# Nanobody substitutions against putative pterin-4-alpha-carbinolamine dehydratase

The target is a putative pterin-4-alpha-carbinolamine dehydratase: MTDLIPLEQAHCLPRKGSDHKLGEARLAELLPQVPGWELAEAGMALTRTFRFADYYHTLAFVNALAWIAHREDHHPDLGVHYDRVVVRYSTHDVGGLSENDFICAAKTARLYDQGITA

Starting nanobody, numbered sequentially along the chain: QVQLQESGGGLVQPGGSLRLSCAASGRTDNILYASWFRQAPGKEREFVAVARTSDGKTFYADSVQGRFTVSRDDAKNTVYLQMNSLKPEDTAVYYCAIILQVSGDTYKAYWGQGTQVTVSA

Here is the predicted structure of the unmutated complex.
């Protein structure tokens, strides 16, 4: 068993090919480590909705999240609304979920918990 | 919405056994996976074992394979971890977690509060 580090402290790596797709046991191991996130689309995506007081704060979060996505070279799909953002991670090159999805989910949640508006 | 409470921890000598329990309450229909994690002092939380509820298939961390067994009692909404041949390196706080279906194709994880296991002579 490899030592675990906090997911938000890890960094995304290039993930190409189906051998980087997470299997069922690994998904069951990782999902509890990103509380608030859901496995969706029959295990093909990791989603969470983040809520805000208004559109300004919603877009501020989106811009901060874009910075994380840029630094990690791993990008979510976003549904941006007046007072919420639906964040969806998946890894196209593996046809499902990879470690990168969980790493970025953890960083996204950390960003939210730190209070972008604070 | 769902609460998990671990019990059964304690002090045990090397080579001994313990059985941990994790009682689930609240909205517990549609539990898909039940798992155990542990965290030793100064270390990160690590995976121990998981059971899939649909067919009972289990997966274990290499460090506990052959010594630990995860099981469920559906009638009691309780998950167990039978720990045999305990070693000092098994000393940790043990946490249970479940993955629950929250809608048609989505699942969410929930954590318990932990129970201390200490293995020492």
């Amino acid at each position: 068993m490899t030592d675990l580090i906090p997911l938000e402290q890890a960094h995304c790596l290039p993930r190409k090919g189906s051998d980087h797709k997470l299997g069922e046991a690994r998904l069951a191991e990782l999902l509890p480590q990103v509380p608030g996130w859901e496995l969706a689309e029959a295990g093909m995506a990791l989603t969470r909705t983040f809520r805000f007081a208004d559109y300004y704060h919603t877009l501020a979060f989106v811009n901060a999240l874009a910075w994380i996505a840029h630094r990690e070279d791993h990008h979510p799909d976003l549904g941006v609304h007046y007072d919420r953002v639906v964040v969806r991670y998946s890894t196209h090159d593996v046809g499902g979920l990879s470690e990168n999805d969980f790493i970025c989910a953890a960083k996204t949640a950390r960003l939210y918990d730190q209070g972008i508006t604070a | 919405q769902v609460q998990l409470q671990e019990s059964g921890g304690g002090l045990v000598q090397p080579g001994g056994s313990l059985r941990l329990s994790c009682a689930a309450s609240g909205r517990t229909d549609n539990i898909l996976y039940a798992s155990w994690f542990r965290q030793a002092p100064g270390k990160e939380r690590e995976f121990v074992a998981v059971a899939r509820t649909s067919d009972g298939k289990t997966f274990y961390a290499d460090s506990v394979q052959g010594r630990f067994t995860v099981s469920r009692d559906d009638a009691k909404n309780t998950v167990y971890l039978q720990m045999n041949s305990l070693k000092p390196e098994d000393t940790a706080v043990y946490y249970c977690a479940i993955i629950l279906q929250v809608s048609g194709d989505t699942y969410k994880a929930y954590w318990g509060q932990g129970t201390q296991v200490t293995v020492s002579a």

All structures and rankings here are predictions, untested by experiment.

1. Lys108Arg changes a CDR3 residue whose contacts are unknown, since the starting nanobody cannot be placed reliably on the target. The mutant ranks better and becomes the running best. Arg108 lies against target Glu38, in a strand, and forms a salt bridge that probably helps anchor the loop.

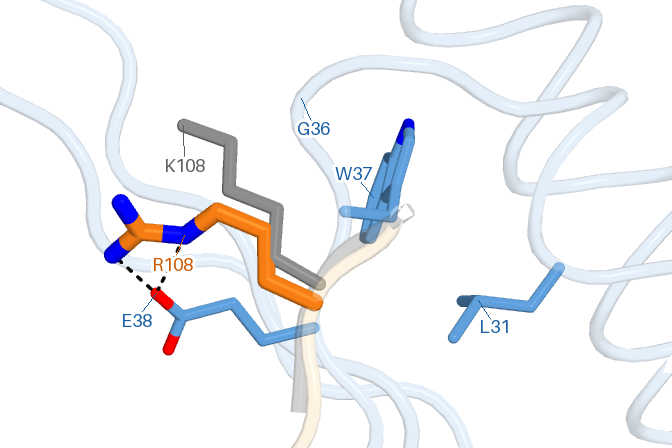
Lys108Arg with target Trp37 and Glu38, showing the old side chain in gray, the new in orange and target residues in blue. The close-ups each come from a single predicted structure, whose polar contacts are dashed; the description keeps to bonds found in a majority of the models.

2. Tyr33Leu+Arg52Tyr+Ile99Phe+Asp105Asn spans all three CDRs. On a target helix, binder Tyr33 hydrogen-bonds to Glu24, Arg52 forms a salt bridge with that glutamate, and Ile99 rests against Ala28, Leu31 and Pro32. Binder Asp105 meets a target loop at Glu41 and Ala42. The combination ranks far worse and is dropped. No dependable binding mode remains, and no single substitution can be blamed.

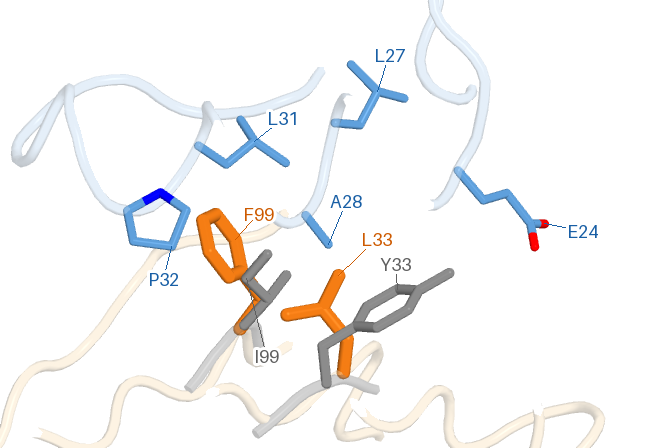
Ile99Phe and Tyr33Leu with target Glu24, Ala28, Leu31 and Pro32.

3. Arg52Phe+Asp105His replaces the CDR2 partner of target Glu24 and the CDR3 residue whose backbone bonds to target Ala42. It ranks far worse than the running best, and its placement is uncertain. Losing the salt bridge is a plausible cause, though the histidine may contribute.

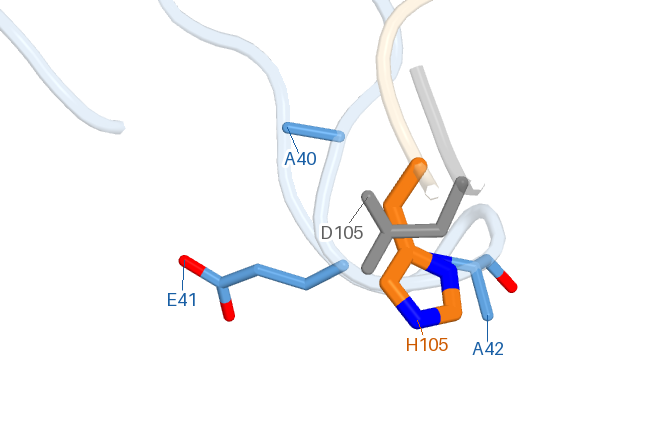
Asp105His, overlaid on the earlier pose, with target Ala40, Glu41 and Ala42.

4. Tyr33Glu+Arg52Tyr+Phe59Met+Tyr107Arg alters both partners of target Glu24, a CDR2 ring touching target Ala25, and the CDR3 residue paired with target Leu39. This mutant ranks far worse. It has no convincing docked position, perhaps because Glu24 loses a positive neighbor and gains a negative one, although the four effects cannot be separated.

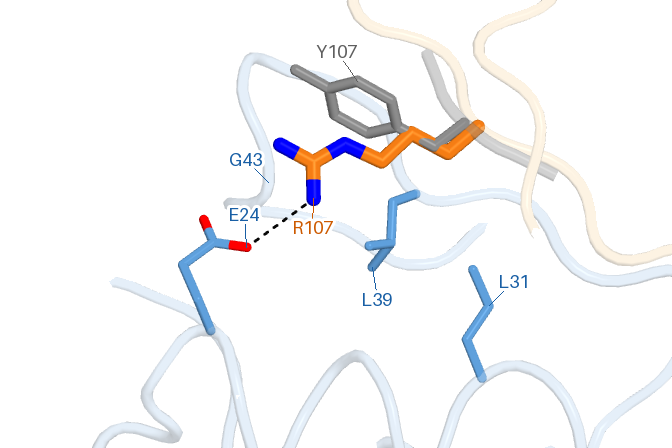
Tyr107Arg with target Glu24, Leu31, Leu39 and Gly43.

5. Tyr107Leu changes a CDR3 residue that leans on target Leu39 and shares a backbone hydrogen bond with it. Ranking better, it joins Arg108 in the running best. Leu107 keeps both interactions, and binder Asp105 gains a hydrogen bond to the backbone of target Ala42. A smaller hydrophobic side chain may let CDR3 settle more easily along the strand.

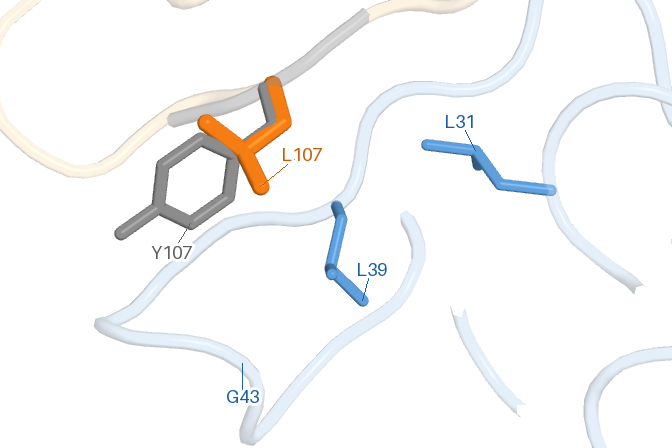
Tyr107Leu with target Leu31, Leu39 and Gly43.

6. Ser35Met+Ala97Trp enlarges two residues at target Pro32, which Ser35 in CDR1 grazes and Ala97 in CDR3 sits against. The pair ranks far worse and is discarded. The complex is no longer modelled with confidence, suggesting too little room around the proline for one or both side chains.

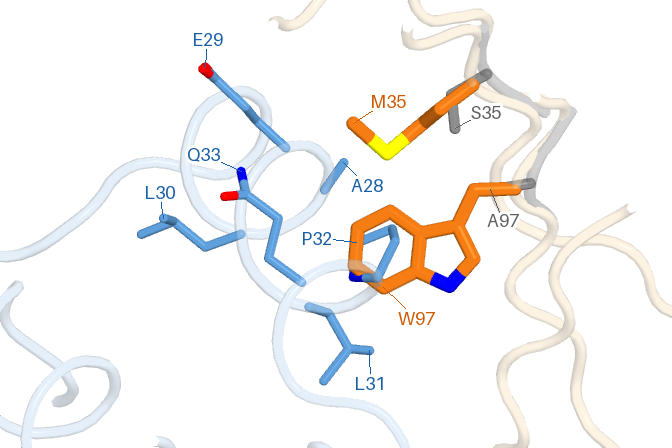
Ala97Trp and Ser35Met, overlaid on the earlier pose, with target Ala28 through Gln33.

7. Tyr33Asp+Asp105Trp+Thr106Ser+Arg108Trp affects the contacts of Tyr33 with target Glu24 and Ala28, of Asp105 with target Glu41 and Ala42, and of Thr106 and Arg108 with target Glu38. The running best stays, as this mutant ranks far worse. Its contacts cannot be assigned, but removing polar partners from both the helix and the strand is probably costly.

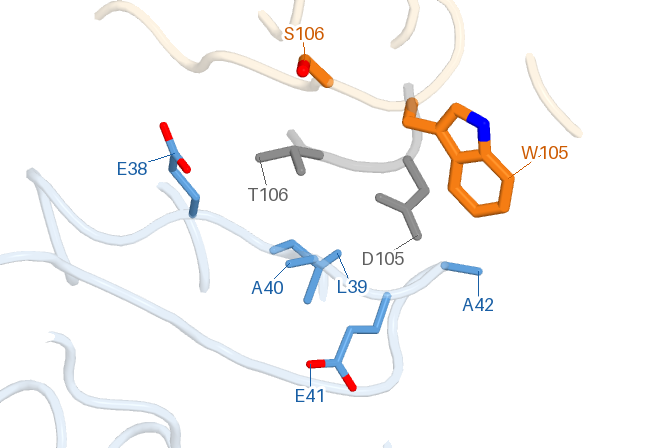
Asp105Trp and Thr106Ser, overlaid on the earlier pose, with target Glu38 through Ala42.

8. Arg52Phe replaces only the CDR2 arginine that lies against target Glu24 and pairs with its charge. It ranks far worse, leaving no reliable binding mode. A neutral ring cannot form the salt bridge, a likely explanation that also fits the earlier mutants carrying tyrosine or phenylalanine here.

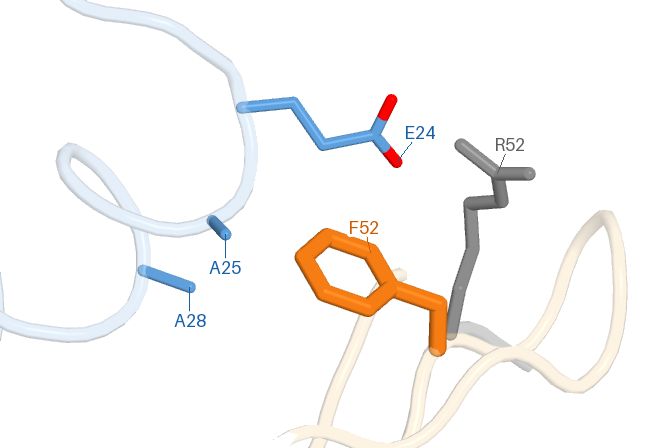
Arg52Phe with target Glu24, Ala25 and Ala28.

9. Asp105Tyr changes the CDR3 aspartate that touches target Glu41 and Ala42 and hydrogen-bonds to their backbone. The result ranks far worse. The nanobody loses its defined position, possibly because the close approach to this loop depends on aspartate's compact shape and charge.

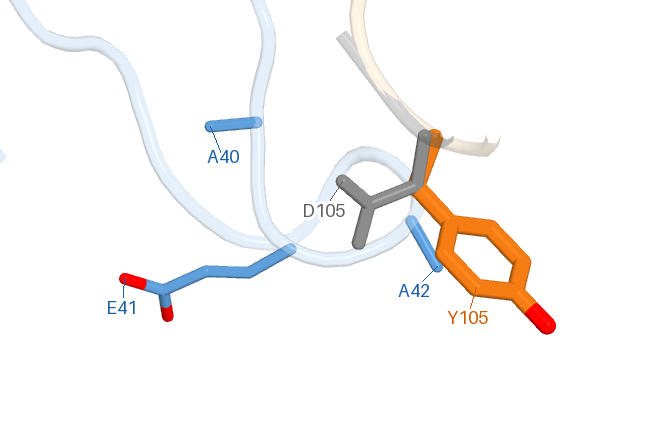
Asp105Tyr with target Ala40, Glu41 and Ala42.

10. Ala109Leu lengthens a CDR3 side chain that nestles against target Leu31 and Pro32. Against the running best, it ranks far worse. No trustworthy arrangement emerges, and the likely reason is that a methyl group already fills the available space.

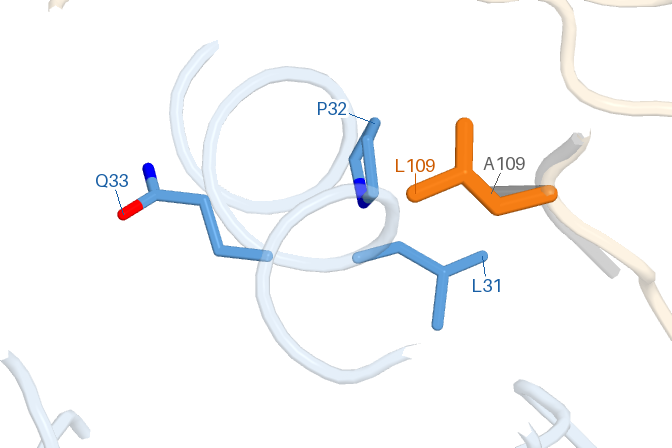
Ala109Leu, overlaid on the earlier pose, with target Leu31, Pro32 and Gln33.

11. Arg108Lys restores the original CDR3 residue where arginine forms a salt bridge with target Glu38. The mutant ranks worse, so arginine stays. Lys108 still touches Glu38 but makes no salt bridge, which suggests that arginine's reach and broad guanidinium group matter beyond charge alone.

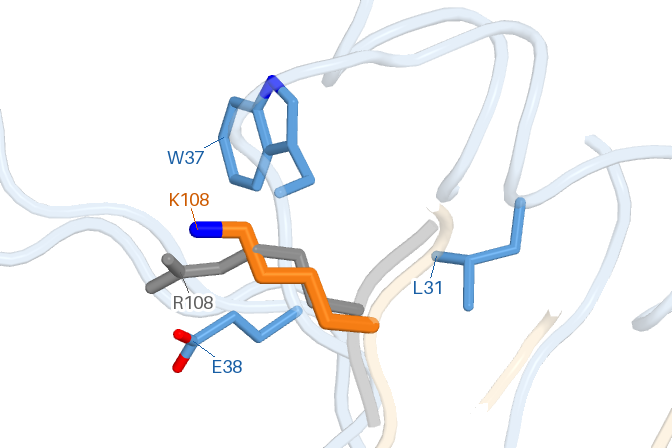
Arg108Lys with target Leu31, Trp37 and Glu38.

12. Thr58Ala+Gln101Arg changes residues in CDR2 and CDR3, neither in regular contact with the target. The pair ranks better and is carried forward. Neither new residue makes a lasting contact, and binder Asp105 loses its hydrogen bond to the backbone of target Glu41. The contacts do not explain the gain.

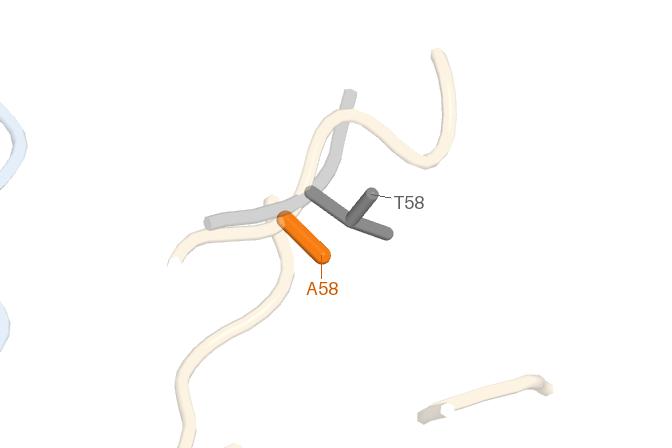
Thr58Ala, with no target residue near enough to draw.

13. Val50Trp+Arg52Tyr puts two aromatic residues into CDR2, where Val50 brushes target Ala28 and Arg52 pairs with target Glu24. This ranks far worse and is set aside. Placement becomes uncertain, as with the previous replacements of Arg52, and the tryptophan may also crowd the helix.

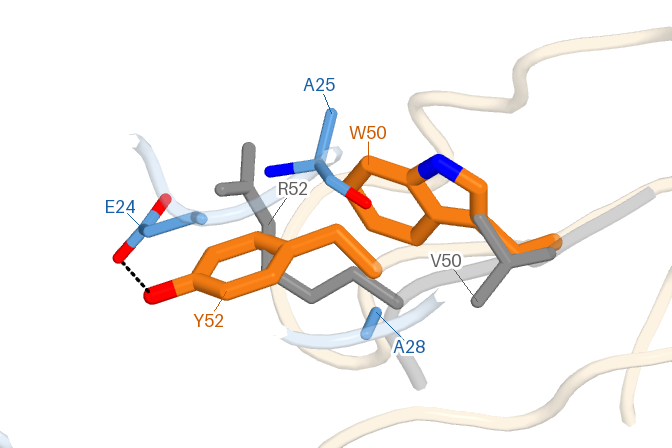
Val50Trp and Arg52Tyr with target Glu24, Ala25 and Ala28.

14. Leu32Val+Ala34Asp+Thr53Val+Gly104Ser changes positions across the three CDRs that do not consistently touch the target. The mutant ranks better and takes over as the running best. The new residues make no persistent contacts themselves, but binder Thr106 now reaches target Ala40. Binder Asp105 trades its earlier hydrogen bond to target Ala42 for backbone-to-backbone bonds with both Glu41 and Ala42. An indirect change in loop shape seems likely, though it cannot be credited to any one substitution.

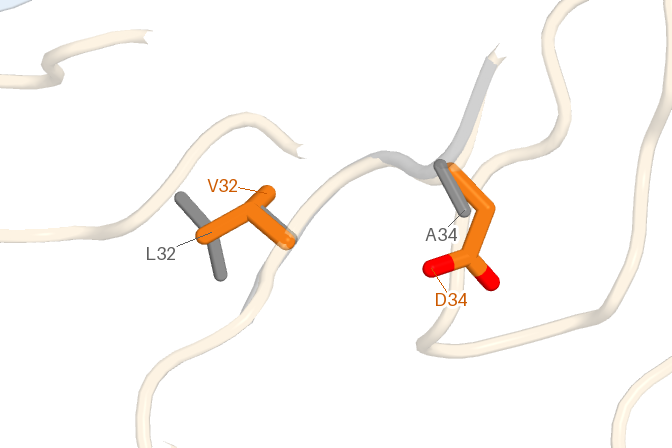
Leu32Val and Ala34Asp, with no target residue close enough to show.

15. Tyr33Ala removes the CDR1 ring that lies across target Glu24 and Ala28 and hydrogen-bonds to the glutamate. It ranks far worse than the running best. Ala33 has no stable contact with the target, presumably because it is too short to reach the helix and lacks a hydroxyl.

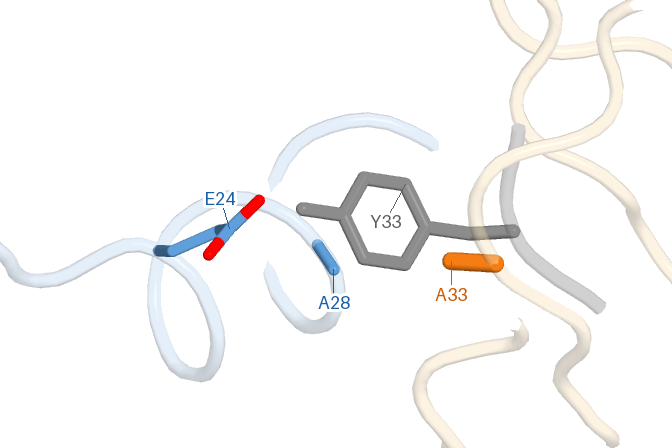
Tyr33Ala with target Glu24 and Ala28.

16. Tyr33Glu puts an acidic side chain in place of the same tyrosine, beside target Glu24 and Ala28. The mutant ranks far worse and cannot be positioned reliably. Loss of the ring and its hydrogen bond probably matters here too, and repulsion from Glu24 may add to the cost.

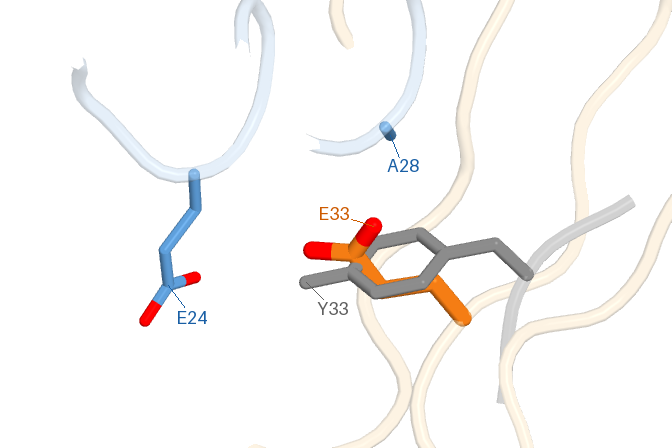
Tyr33Glu with target Glu24 and Ala28.

17. Tyr33His+Ala97Leu+Val102Thr+Asp105Phe changes that tyrosine and three CDR3 residues. Ala97 touches target Pro32, Val102 skims target Glu38, and Asp105 pairs with the backbone of target Glu41 and Ala42. Ranking far worse, it leaves the running best unchanged. No clear binding mode survives, in keeping with the single substitutions at 33 and 105, though the individual contributions are unknown.

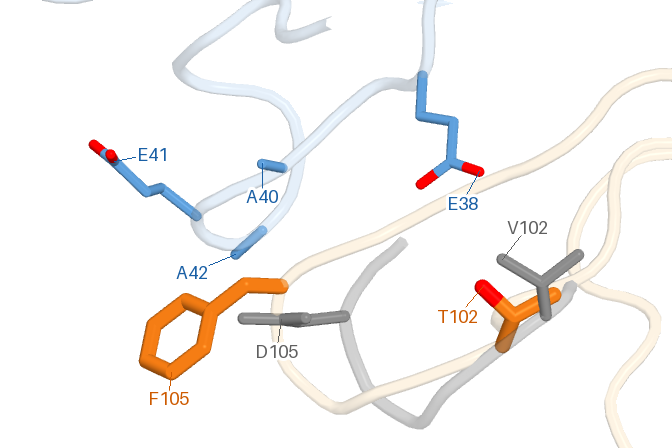
Asp105Phe and Val102Thr with target Glu38, Ala40, Glu41 and Ala42.

The overall best is mutant 14, which differs from the start by Leu32Val+Ala34Asp+Thr53Val+Thr58Ala+Gln101Arg+Gly104Ser+Tyr107Leu+Lys108Arg. It ranks far better than the starting nanobody, and its interface is predicted with moderate confidence.

Final sequence: QVQLQESGGGLVQPGGSLRLSCAASGRTDNIVYDSWFRQAPGKEREFVAVARVSDGKAFYADSVQGRFTVSRDDAKNTVYLQMNSLKPEDTAVYYCAIILRVSSDTLRAYWGQGTQVTVSA

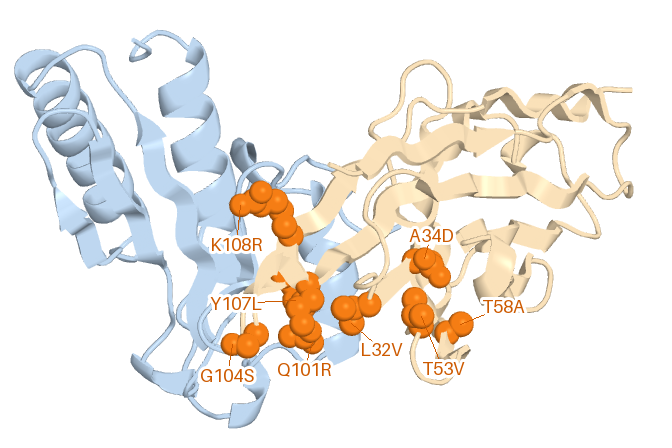
The final complex, with the target pale blue, the binder pale orange and side chains that differ from the start as orange spheres.

The predictions favor a binder that covers the target helices from Glu24 to Gln33 and runs CDR3 along Glu38 to Ala42. Target Glu24 is best served by a hydrogen-bonding ring at binder position 33 and a positive side chain at 52, here tyrosine and arginine. Around target Leu31 and Pro32, the favored surface is hydrophobic, with Ile99 joined by small alanines at 97 and 109. Binder Phe59 and framework residues Phe37, Phe47 and Trp111 add aromatic contacts with the helices, though none is varied alone.

Along the strand and loop, the predictions favor arginine over lysine at 108 for target Glu38, leucine over tyrosine at 107 against target Leu39, and aspartate at 105 beside target Glu41 and Ala42, with backbone hydrogen bonds from both 105 and 107. They disfavor shortening Tyr33 or making it acidic, removing the charge at 52, placing an aromatic residue at 105, and adding bulk near target Pro32. With those contacts preserved, CDR positions that do not touch the target offer room to improve the predicted interface.